Side-chain substitutions in a minibinder against an Acinetobacter HxlR-type protein

The target is an HxlR-type helix-turn-helix domain protein from Acinetobacter, with the sequence: MSKNYQKLEDVIGCKWSVSVLLAVATGINRPGMLEKHIDGISTKVLSERLRKLTVYGLLDKHSFAEIPPRTEYTLTLLGKKLISIIQQIHELDANSTDIH

The starting binder is an 89-residue miniprotein with the sequence: MSIAEKYVDIFRKLFEVFFEDASEEEKKEAKKLLKELKKAGKESEEALMEFLRKMEKKYGRGSELGNVAFVVLKLMERRRRREERRRSQ

Here is the predicted structure of the unmutated complex.
């Protein structure tokens, strides 16, 4: 019984999961900034994606005790490997231009 | 590398990243299938997609091999639809 194929589809097949991972990869690591950066994402969807990607081991959640409390997300090693694959996929999708 | 060959590389990377806990037998089977995927990818995108459909049918969505085949097939189909939209603009 493989526990990982649900994760694969929920990440690679979900535009919001991909958008969140790519934004974090560029250094945008706070939920409020991610919400502003990712056009059209709702607060509810973003919160759900951040939670799932953390559970999947693709993100690390960092909580800081300040006023107001601050939360930041960074890529894990597995998350960094996945970003490389996502970038390769995006390069293939971008072959619609005369860049060759 | 051709577009099809790049998708074979994506298949390999996704399997390695997401199915690290696969049995030694599944890993051995994946290596044999990867050789066949490489041959299909060198032939054409269409040959690769046909092979991926056969893999999905044979192994099913409940298996690691079938699920990676499904995801890669969907990525290839998405790219083709995106290309069709570009040509229509």
């Amino acid at each position: 019984m493989s526990k990982n194929y649900q994760k694969l589809e929920d990440v690679i097949g979900c535009k919001w999961s991909v958008s969140v991972l790519l934004a974090v990869a560029t250094g945008i690591n706070r939920p409020g900034m991610l919400e502003k950066h990712i056009d059209g994402i709702s607060t509810k969807v973003l919160s759900e994606r951040l939670r799932k990607l953390t559970v999947y081991g693709l993100l690390d959640k960092h909580s800081f005790a300040e006023i107001p409390p601050r939360t930041e997300y960074t890529l894990t090693l597995l998350g960094k490997k996945l970003i490389s694959i996502i970038q390769q996929i995006h390069e293939l999708d971008a072959n619609s231009t005369d860049i060759h | 590398m051709s577009i099809a060959e790049k998708y074979v590389d994506i298949f390999r990377k996704l399997f390695e990243v997401f199915f690290e806990d696969a049995s030694e037998e599944e890993k051995k089977e994946a290596k044999k299938l990867l050789k066949e995927l490489k041959k299909a990818g060198k032939e054409s995108e269409e040959a690769l997609m046909e092979f991926l459909r056969k893999m999905e049918k044979k192994y099913g969505r409940g298996s690691e091999l079938g699920n990676v085949a499904f995801v890669v097939l969907k990525l290839m189909e998405r790219r083709r639809r995106r290309e069709e939209r570009r040509r229509s603009q």

The site is largely helical. On the target, Leu8, Ile12, Leu78, Leu82, Ile85, Ile89 and Leu92 form a nonpolar surface, accompanied by Asn4, Tyr5, Glu9, Lys81, Gln88, Asp93 and Ser96. The binder covers it with helices 1 and 4 and the loop before helix 4. All structures and effects on binding described here are predictions from a model, not measurements.

Each variant is compared with its parent, the best design up to that point, which is initially the starting binder. Substitutions always refer to the binder.

Lys13Thr/Leu14Val ranks far lower than the parent. Both helix 1 positions still touch target Ile85, but threonine lacks the lysine's hydrogen bond to target Gln88, and valine contacts target Leu8 in place of Ile12. Binder Asp9 also lets go of Gln88. Shorter side chains may reach this surface less well, although the two effects cannot be separated.

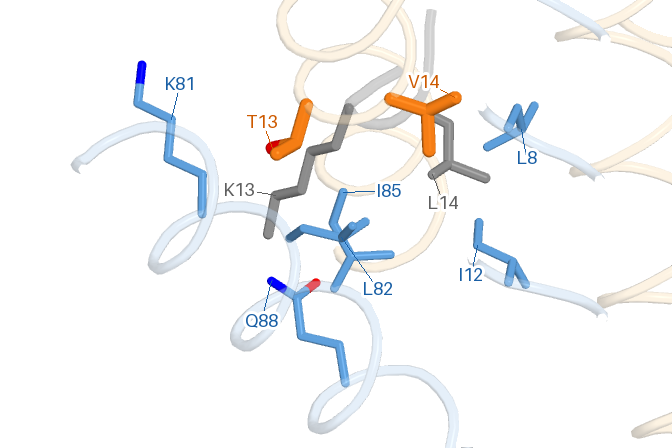
Leu14Val and Lys13Thr near target Leu8, Ile12, Ile85 and Gln88, with old side chains in gray, new ones in orange and target residues in blue. The close-ups each come from a single predicted structure, whose polar contacts are dashed; the text counts only contacts that most of the models share.

Tyr7Glu/Asp21Glu is strongly disfavored by the calculation. Glu7 still lies against target Leu92, but offers a charged group where there was an aromatic ring, presumably a poor exchange beside a leucine. Position 21, previously without a stable contact, only grazes target Asn4. On helix 4, binder Val71 and Leu75 both lose target Ile12.

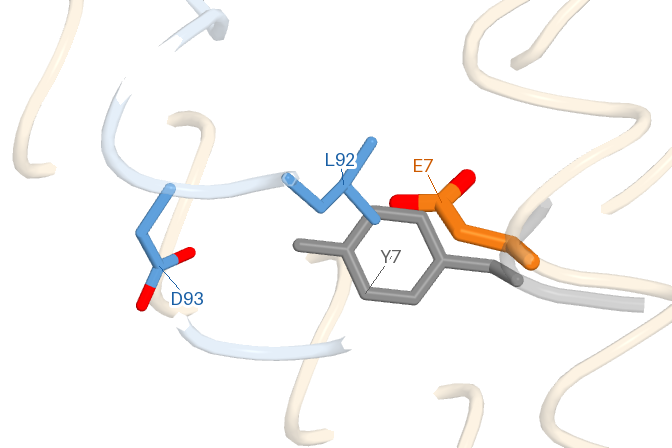
Tyr7Glu with target Leu92 and Asp93.

Glu64Asn/Arg78Lys ranks about level with the parent and is not kept. These helix 4 substitutions give up a marginal contact with target Ser2 and a salt bridge to target Asp93, respectively. That bridge seems dispensable, perhaps because binder Arg82 also pairs with Asp93.

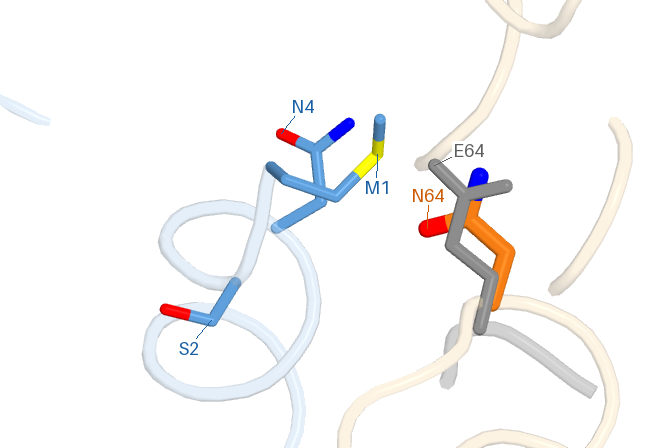
Glu64Asn with target Met1, Ser2 and Asn4.

With Leu14Tyr/Leu75Arg, the design ranks much lower. Both original leucines lie against target Ile12, and neither replacement does. Tyr14 also leaves target Ile85 and touches Leu8, while Arg75 keeps target Ile89 and forms a salt bridge to Asp93. The binder shifts on the target, suggesting that larger, more polar side chains fit this nonpolar patch badly despite the new ion pair.

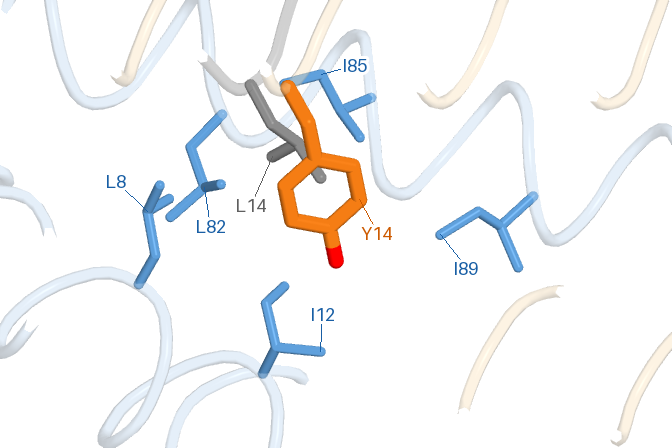
Leu14Tyr with target Leu8, Ile12, Leu82, Ile85 and Ile89.

The calculation disfavors Lys13Leu/Arg86Ile. Leu13 keeps the contact with target Ile85 but cannot hydrogen bond to Gln88, and the bond from binder Asp9 to Gln88 disappears too. On helix 4, Ile86 loses the arginine's hydrogen bond and contact with target Ser96. Either loss of a polar partner could contribute.

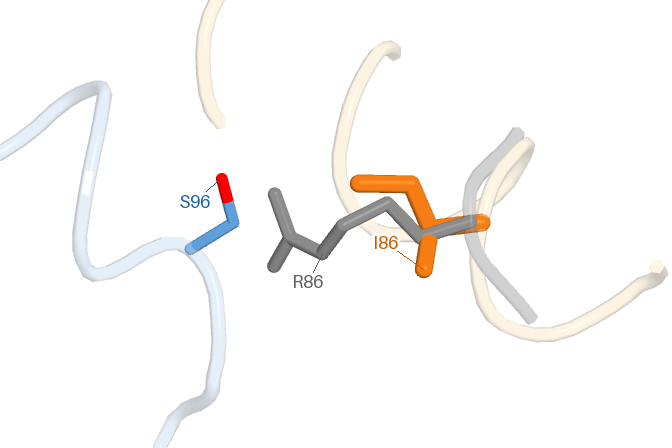
Arg86Ile near target Ser96, with the old binder superimposed on the new pose.

Tyr7Val on its own ranks far lower. The tyrosine rests against target Leu92, whereas valine makes no lasting contact with the target. Binder Val71 and Leu75 again lose target Ile12, and new contacts from binder Arg61 to target Tyr5 do not compensate. The large ring probably helps seat both helices.

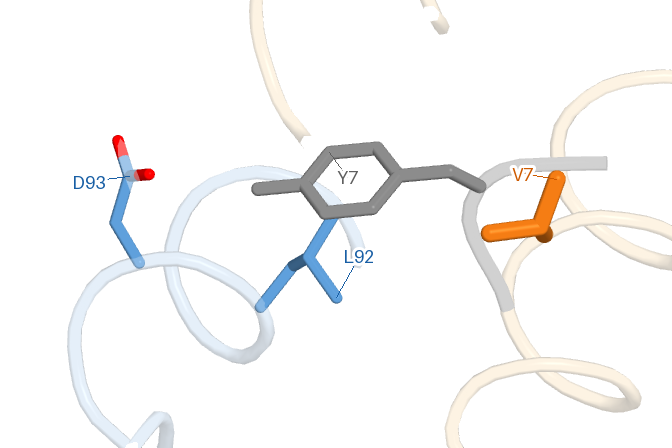
Tyr7Val with target Leu92 and Asp93.

Asp9Glu/Lys13Arg leaves the ranking essentially unchanged, and the parent stays. Glu9 of the binder only brushes target Gln88, to which the aspartate was hydrogen bonded. Arg13 preserves the lysine's contacts with target Ile85 and Gln88 and adds a hydrogen bond to Ser84. Arginine, like lysine, has a nonpolar stem and a hydrogen-donating tip, which may explain why it is tolerated.

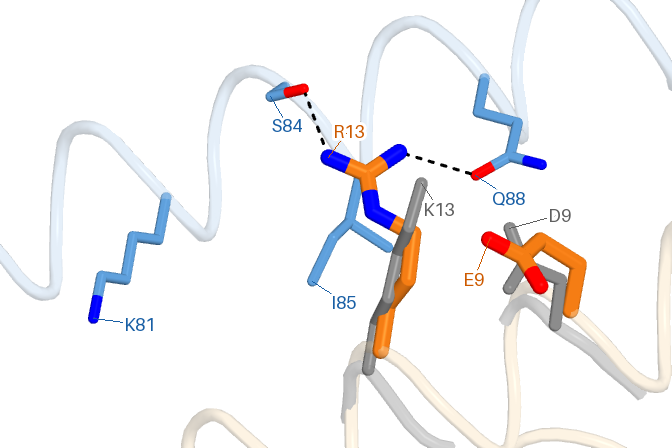
Lys13Arg and Asp9Glu with target Lys81, Ser84, Ile85 and Gln88.

Lys13Tyr/Phe18Ile is heavily disfavored. The model cannot place this binder reliably, so its new contacts cannot be read. In the parent, Lys13 engages target Ile85 and Gln88, while Phe18, further along helix 1, lies among target Lys7, Leu8 and Leu82. Either change of shape could be responsible.

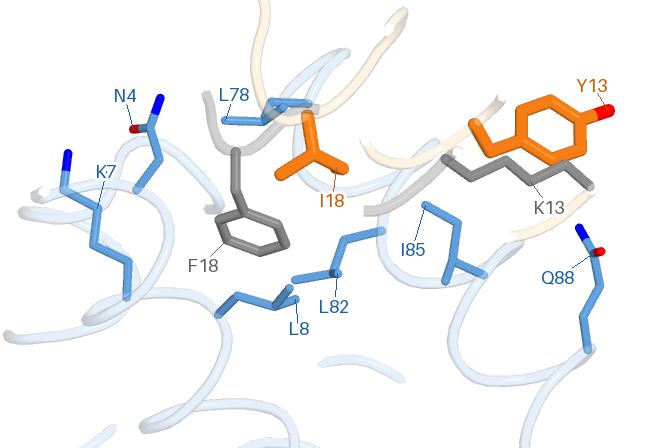
Phe18Ile and Lys13Tyr with target Asn4, Lys7, Leu8, Leu82, Ile85 and Gln88.

Arg79Glu/Arg82Lys also ranks far lower, with the binder's position again uncertain. In the parent, Arg79 on helix 4 touches target Leu92 and hydrogen bonds to its backbone, and Arg82 forms a salt bridge with target Asp93. Glutamate cannot donate that hydrogen bond and might repel Asp93, but its effect is not isolated.

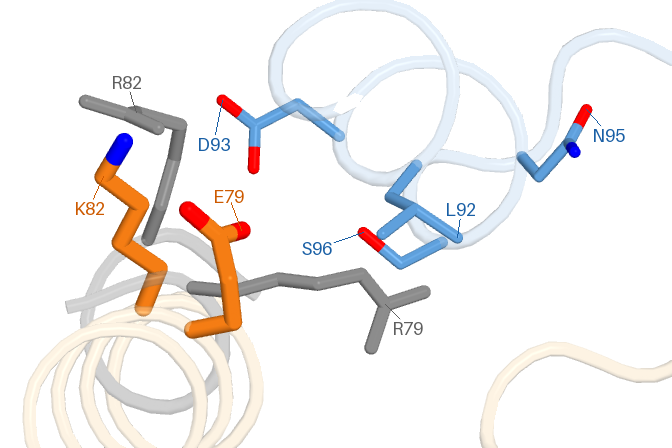
Arg79Glu and Arg82Lys with target Leu92, Asp93, Asn95 and Ser96.

For Ile3Glu/Leu14Val, the calculation gives a much lower rank. Glu3 retains the isoleucine's contact with target Leu92, though with a charged side chain. Val14 keeps target Ile85 but loses Ile12, as it did beside Thr13. The repetition suggests that valine is too short here, although it is never tested alone.

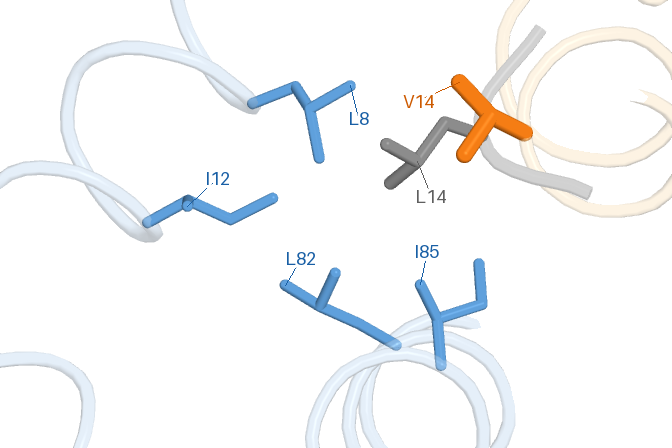
Leu14Val with target Leu8, Ile12, Leu82 and Ile85.

Asn67Leu is disfavored by the calculation. The asparagine, on helix 4, touches target Tyr5 and hydrogen bonds to its backbone. Leucine keeps the contact and adds target Leu8, but cannot form the bond, and the salt bridge from binder Arg61 to target Glu9 is lost. A small polar residue appears to suit this spot beside the target backbone better than extra nonpolar surface does.

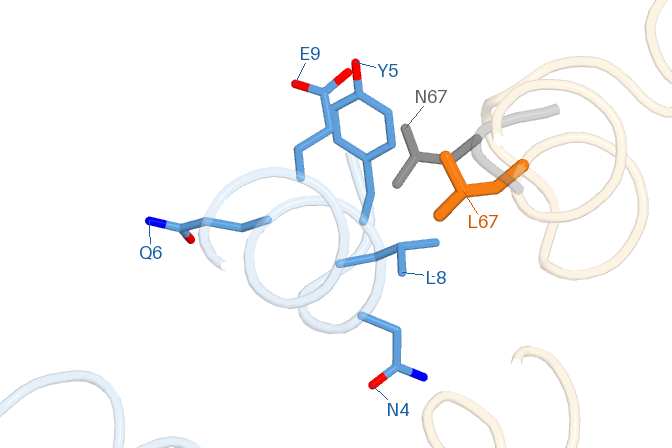
Asn67Leu with target Asn4, Tyr5, Gln6, Leu8 and Glu9.

Lys6Asn/Val17Leu ranks higher and becomes the parent. On helix 1, Asn6 preserves the lysine's contact with target Leu92 and adds a hydrogen bond to Gln88. Leu17 keeps the valine's contacts with target Leu78 and Lys81 and extends to Leu82, which binder Phe18 no longer touches. An amide partner for glutamine and a longer nonpolar side chain are both plausible gains, and neither can be credited alone.

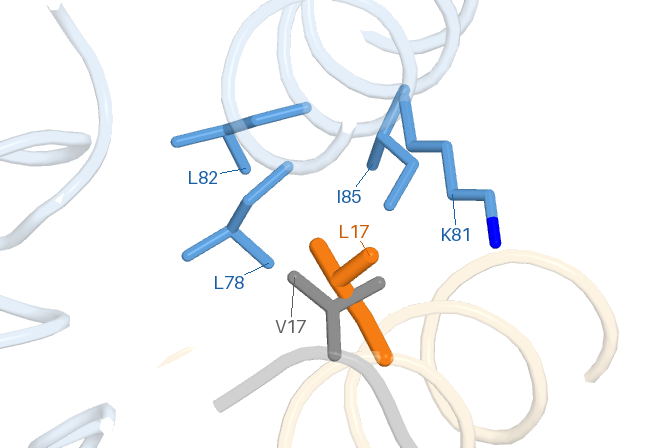
Val17Leu with target Leu78, Lys81, Leu82 and Ile85.

Lys13Leu/Leu17Ile ranks far below this parent. Leu13 again keeps target Ile85 without bonding to Gln88, and Ile17 holds target Lys81 and Leu82 but loses Leu78. The binder settles in a different position, and its Asn6 also releases Gln88. Both the missing polar tip at 13 and branching close to the backbone at 17 may be involved.

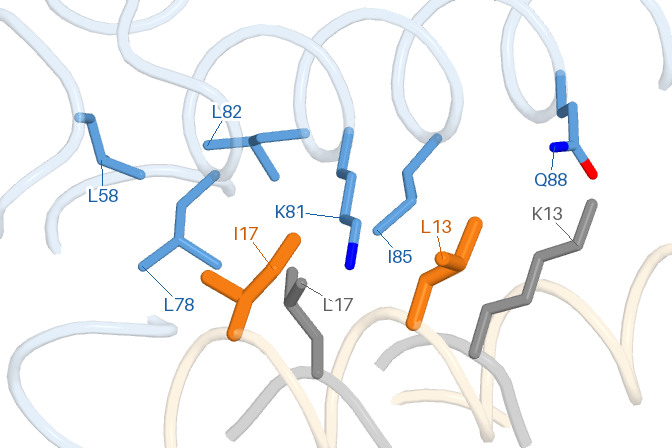
Leu17Ile and Lys13Leu with target Leu78, Lys81, Leu82, Ile85 and Gln88.

The calculation is indifferent to Phe70Tyr, which is not carried forward. The phenylalanine on helix 4 only skims target Glu9, and tyrosine lies more firmly against it. The added hydroxyl makes no hydrogen bond to the target, and the closer contact brings no evident benefit.

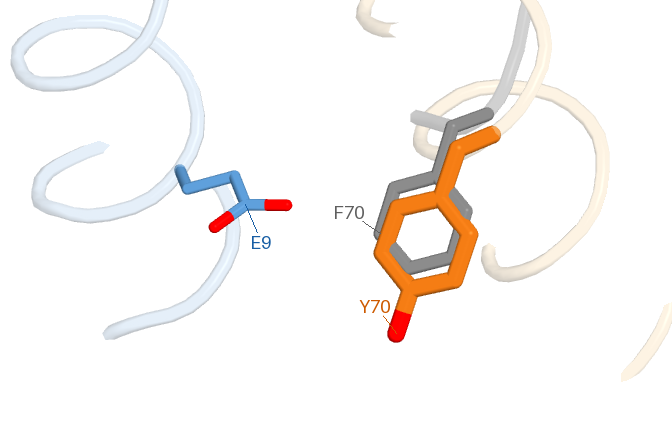
Phe70Tyr with target Glu9.

Tyr7Ile/Leu65Arg ranks lower. Isoleucine keeps the tyrosine's contact with target Leu92, but binder Arg79 loses its hydrogen bond to that residue's backbone. Position 65 on helix 4 has no stable target contact before or after. Together with the glutamate and valine variants, this suggests that merely touching Leu92 does not replace the ring, though Arg65 may contribute indirectly.

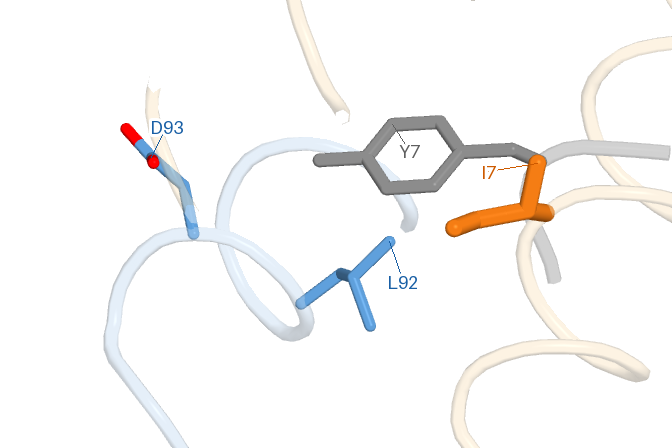
Tyr7Ile with target Leu92 and Asp93.

The single substitution Arg79Tyr is disfavored. In this parent, the arginine lies against target Leu92 and hydrogen bonds to the backbone of Leu92 and Asn95. Tyrosine gives these up and touches target Ser96 instead, while binder Glu83 gains a hydrogen bond to Ser96. A flexible donor seems better suited to reaching the backbone carbonyls than a rigid ring.

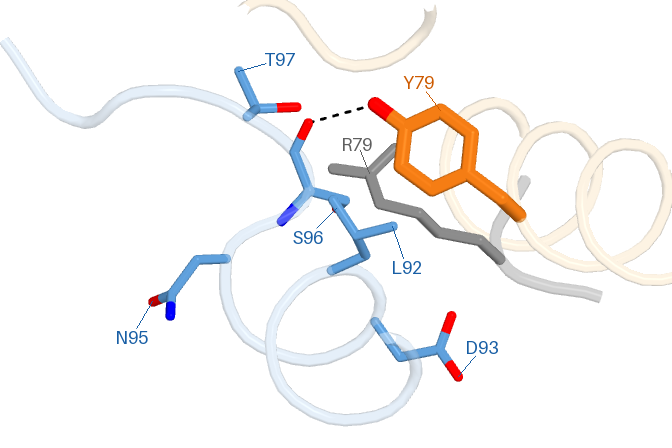
Arg79Tyr with target Leu92, Asp93, Asn95, Ser96 and Thr97.

Glu64Ile is favored by the calculation and joins Asn6 and Leu17 in the parent. The glutamate makes only glancing contact with target Tyr5, whereas isoleucine rests against it, and binder Gly62 in the adjoining loop gains a backbone hydrogen bond to Tyr5. Binder Leu17 also trades target Leu82 for Ile85. Since asparagine at 64 brought no gain in its paired test, nonpolar contact with the tyrosine is a likelier explanation than removal of charge.

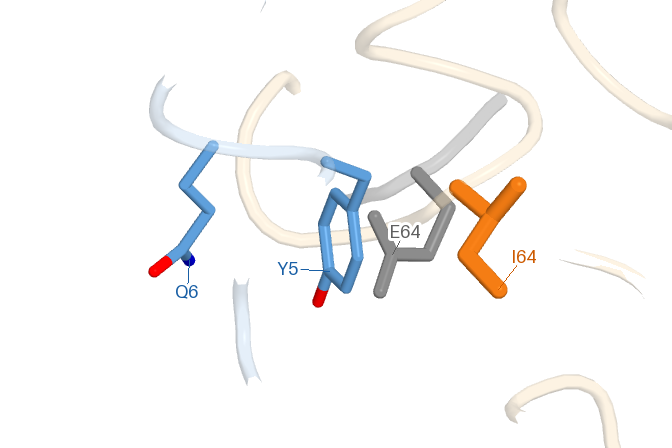
Glu64Ile with target Tyr5 and Gln6.

Asn67Tyr/Arg86Asn ranks much lower. In this parent Asn67 simply touches target Tyr5, while Tyr67 spreads over Tyr5, Gln6 and Leu8 and hydrogen bonds to the backbone of Tyr5, Gln6 and Glu9. Position 86 stays in marginal contact near target Ser96. These richer contacts do not explain the fall, although leucine at 67 was also disfavored.

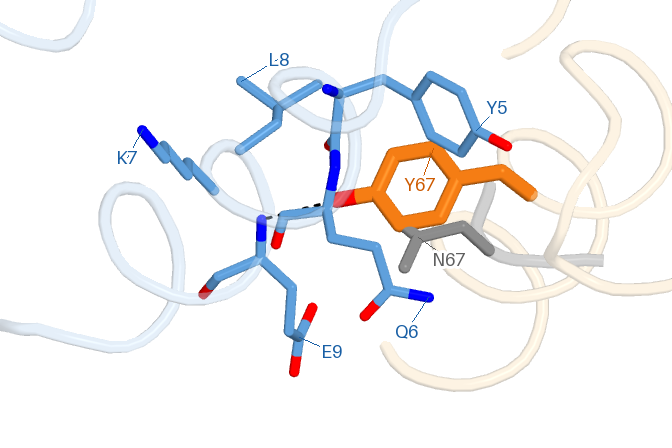
Asn67Tyr with target Tyr5, Gln6, Lys7, Leu8 and Glu9.

The best design is therefore Lys6Asn/Val17Leu/Glu64Ile. It ranks far higher than the starting binder, and its interface is predicted with confidence.

Its sequence is: MSIAENYVDIFRKLFELFFEDASEEEKKEAKKLLKELKKAGKESEEALMEFLRKMEKKYGRGSILGNVAFVVLKLMERRRRREERRRSQ

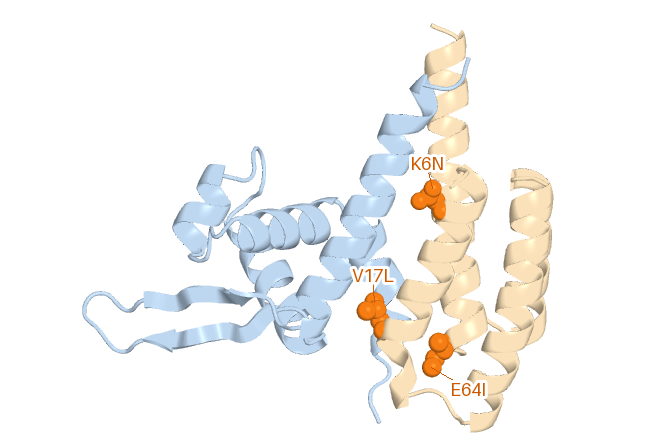
The final complex, with the target in pale blue, the binder in pale orange and the side chains that differ from the start as orange spheres.

Against this target, the predictions favor a nonpolar center that is closely matched in size. Binder Ile10, Leu14, Leu17, Phe18, Val71 and Leu75 cover target Leu8, Ile12, Leu78, Ile85 and Ile89. Leucine is the preferred residue at 14, 17 and 75, though all the evidence there comes from paired substitutions. Single substitutions support tyrosine at binder position 7 against target Leu92, and isoleucine at 64 and asparagine at 67 beside target Tyr5.

Around that center, the predictions favor polar side chains that reach specific partners. Target Gln88 is met by binder Asn6, Asp9 and Lys13, with arginine an apparently acceptable alternative at 13. Binder Arg79 bonds to the backbone of target Leu92, and Arg82 pairs with Asp93, while the salt bridge from Arg78 appears optional.

The changes to avoid, by the same predictions, are removing the ring at 7, shortening or enlarging Leu14, bringing charge into the nonpolar center, losing the long basic side chains at 13 and 79, and adding bulk at 67. Extra contacts alone do not raise the rank, and the favored variants add theirs while keeping the binder seated on the same nonpolar surface.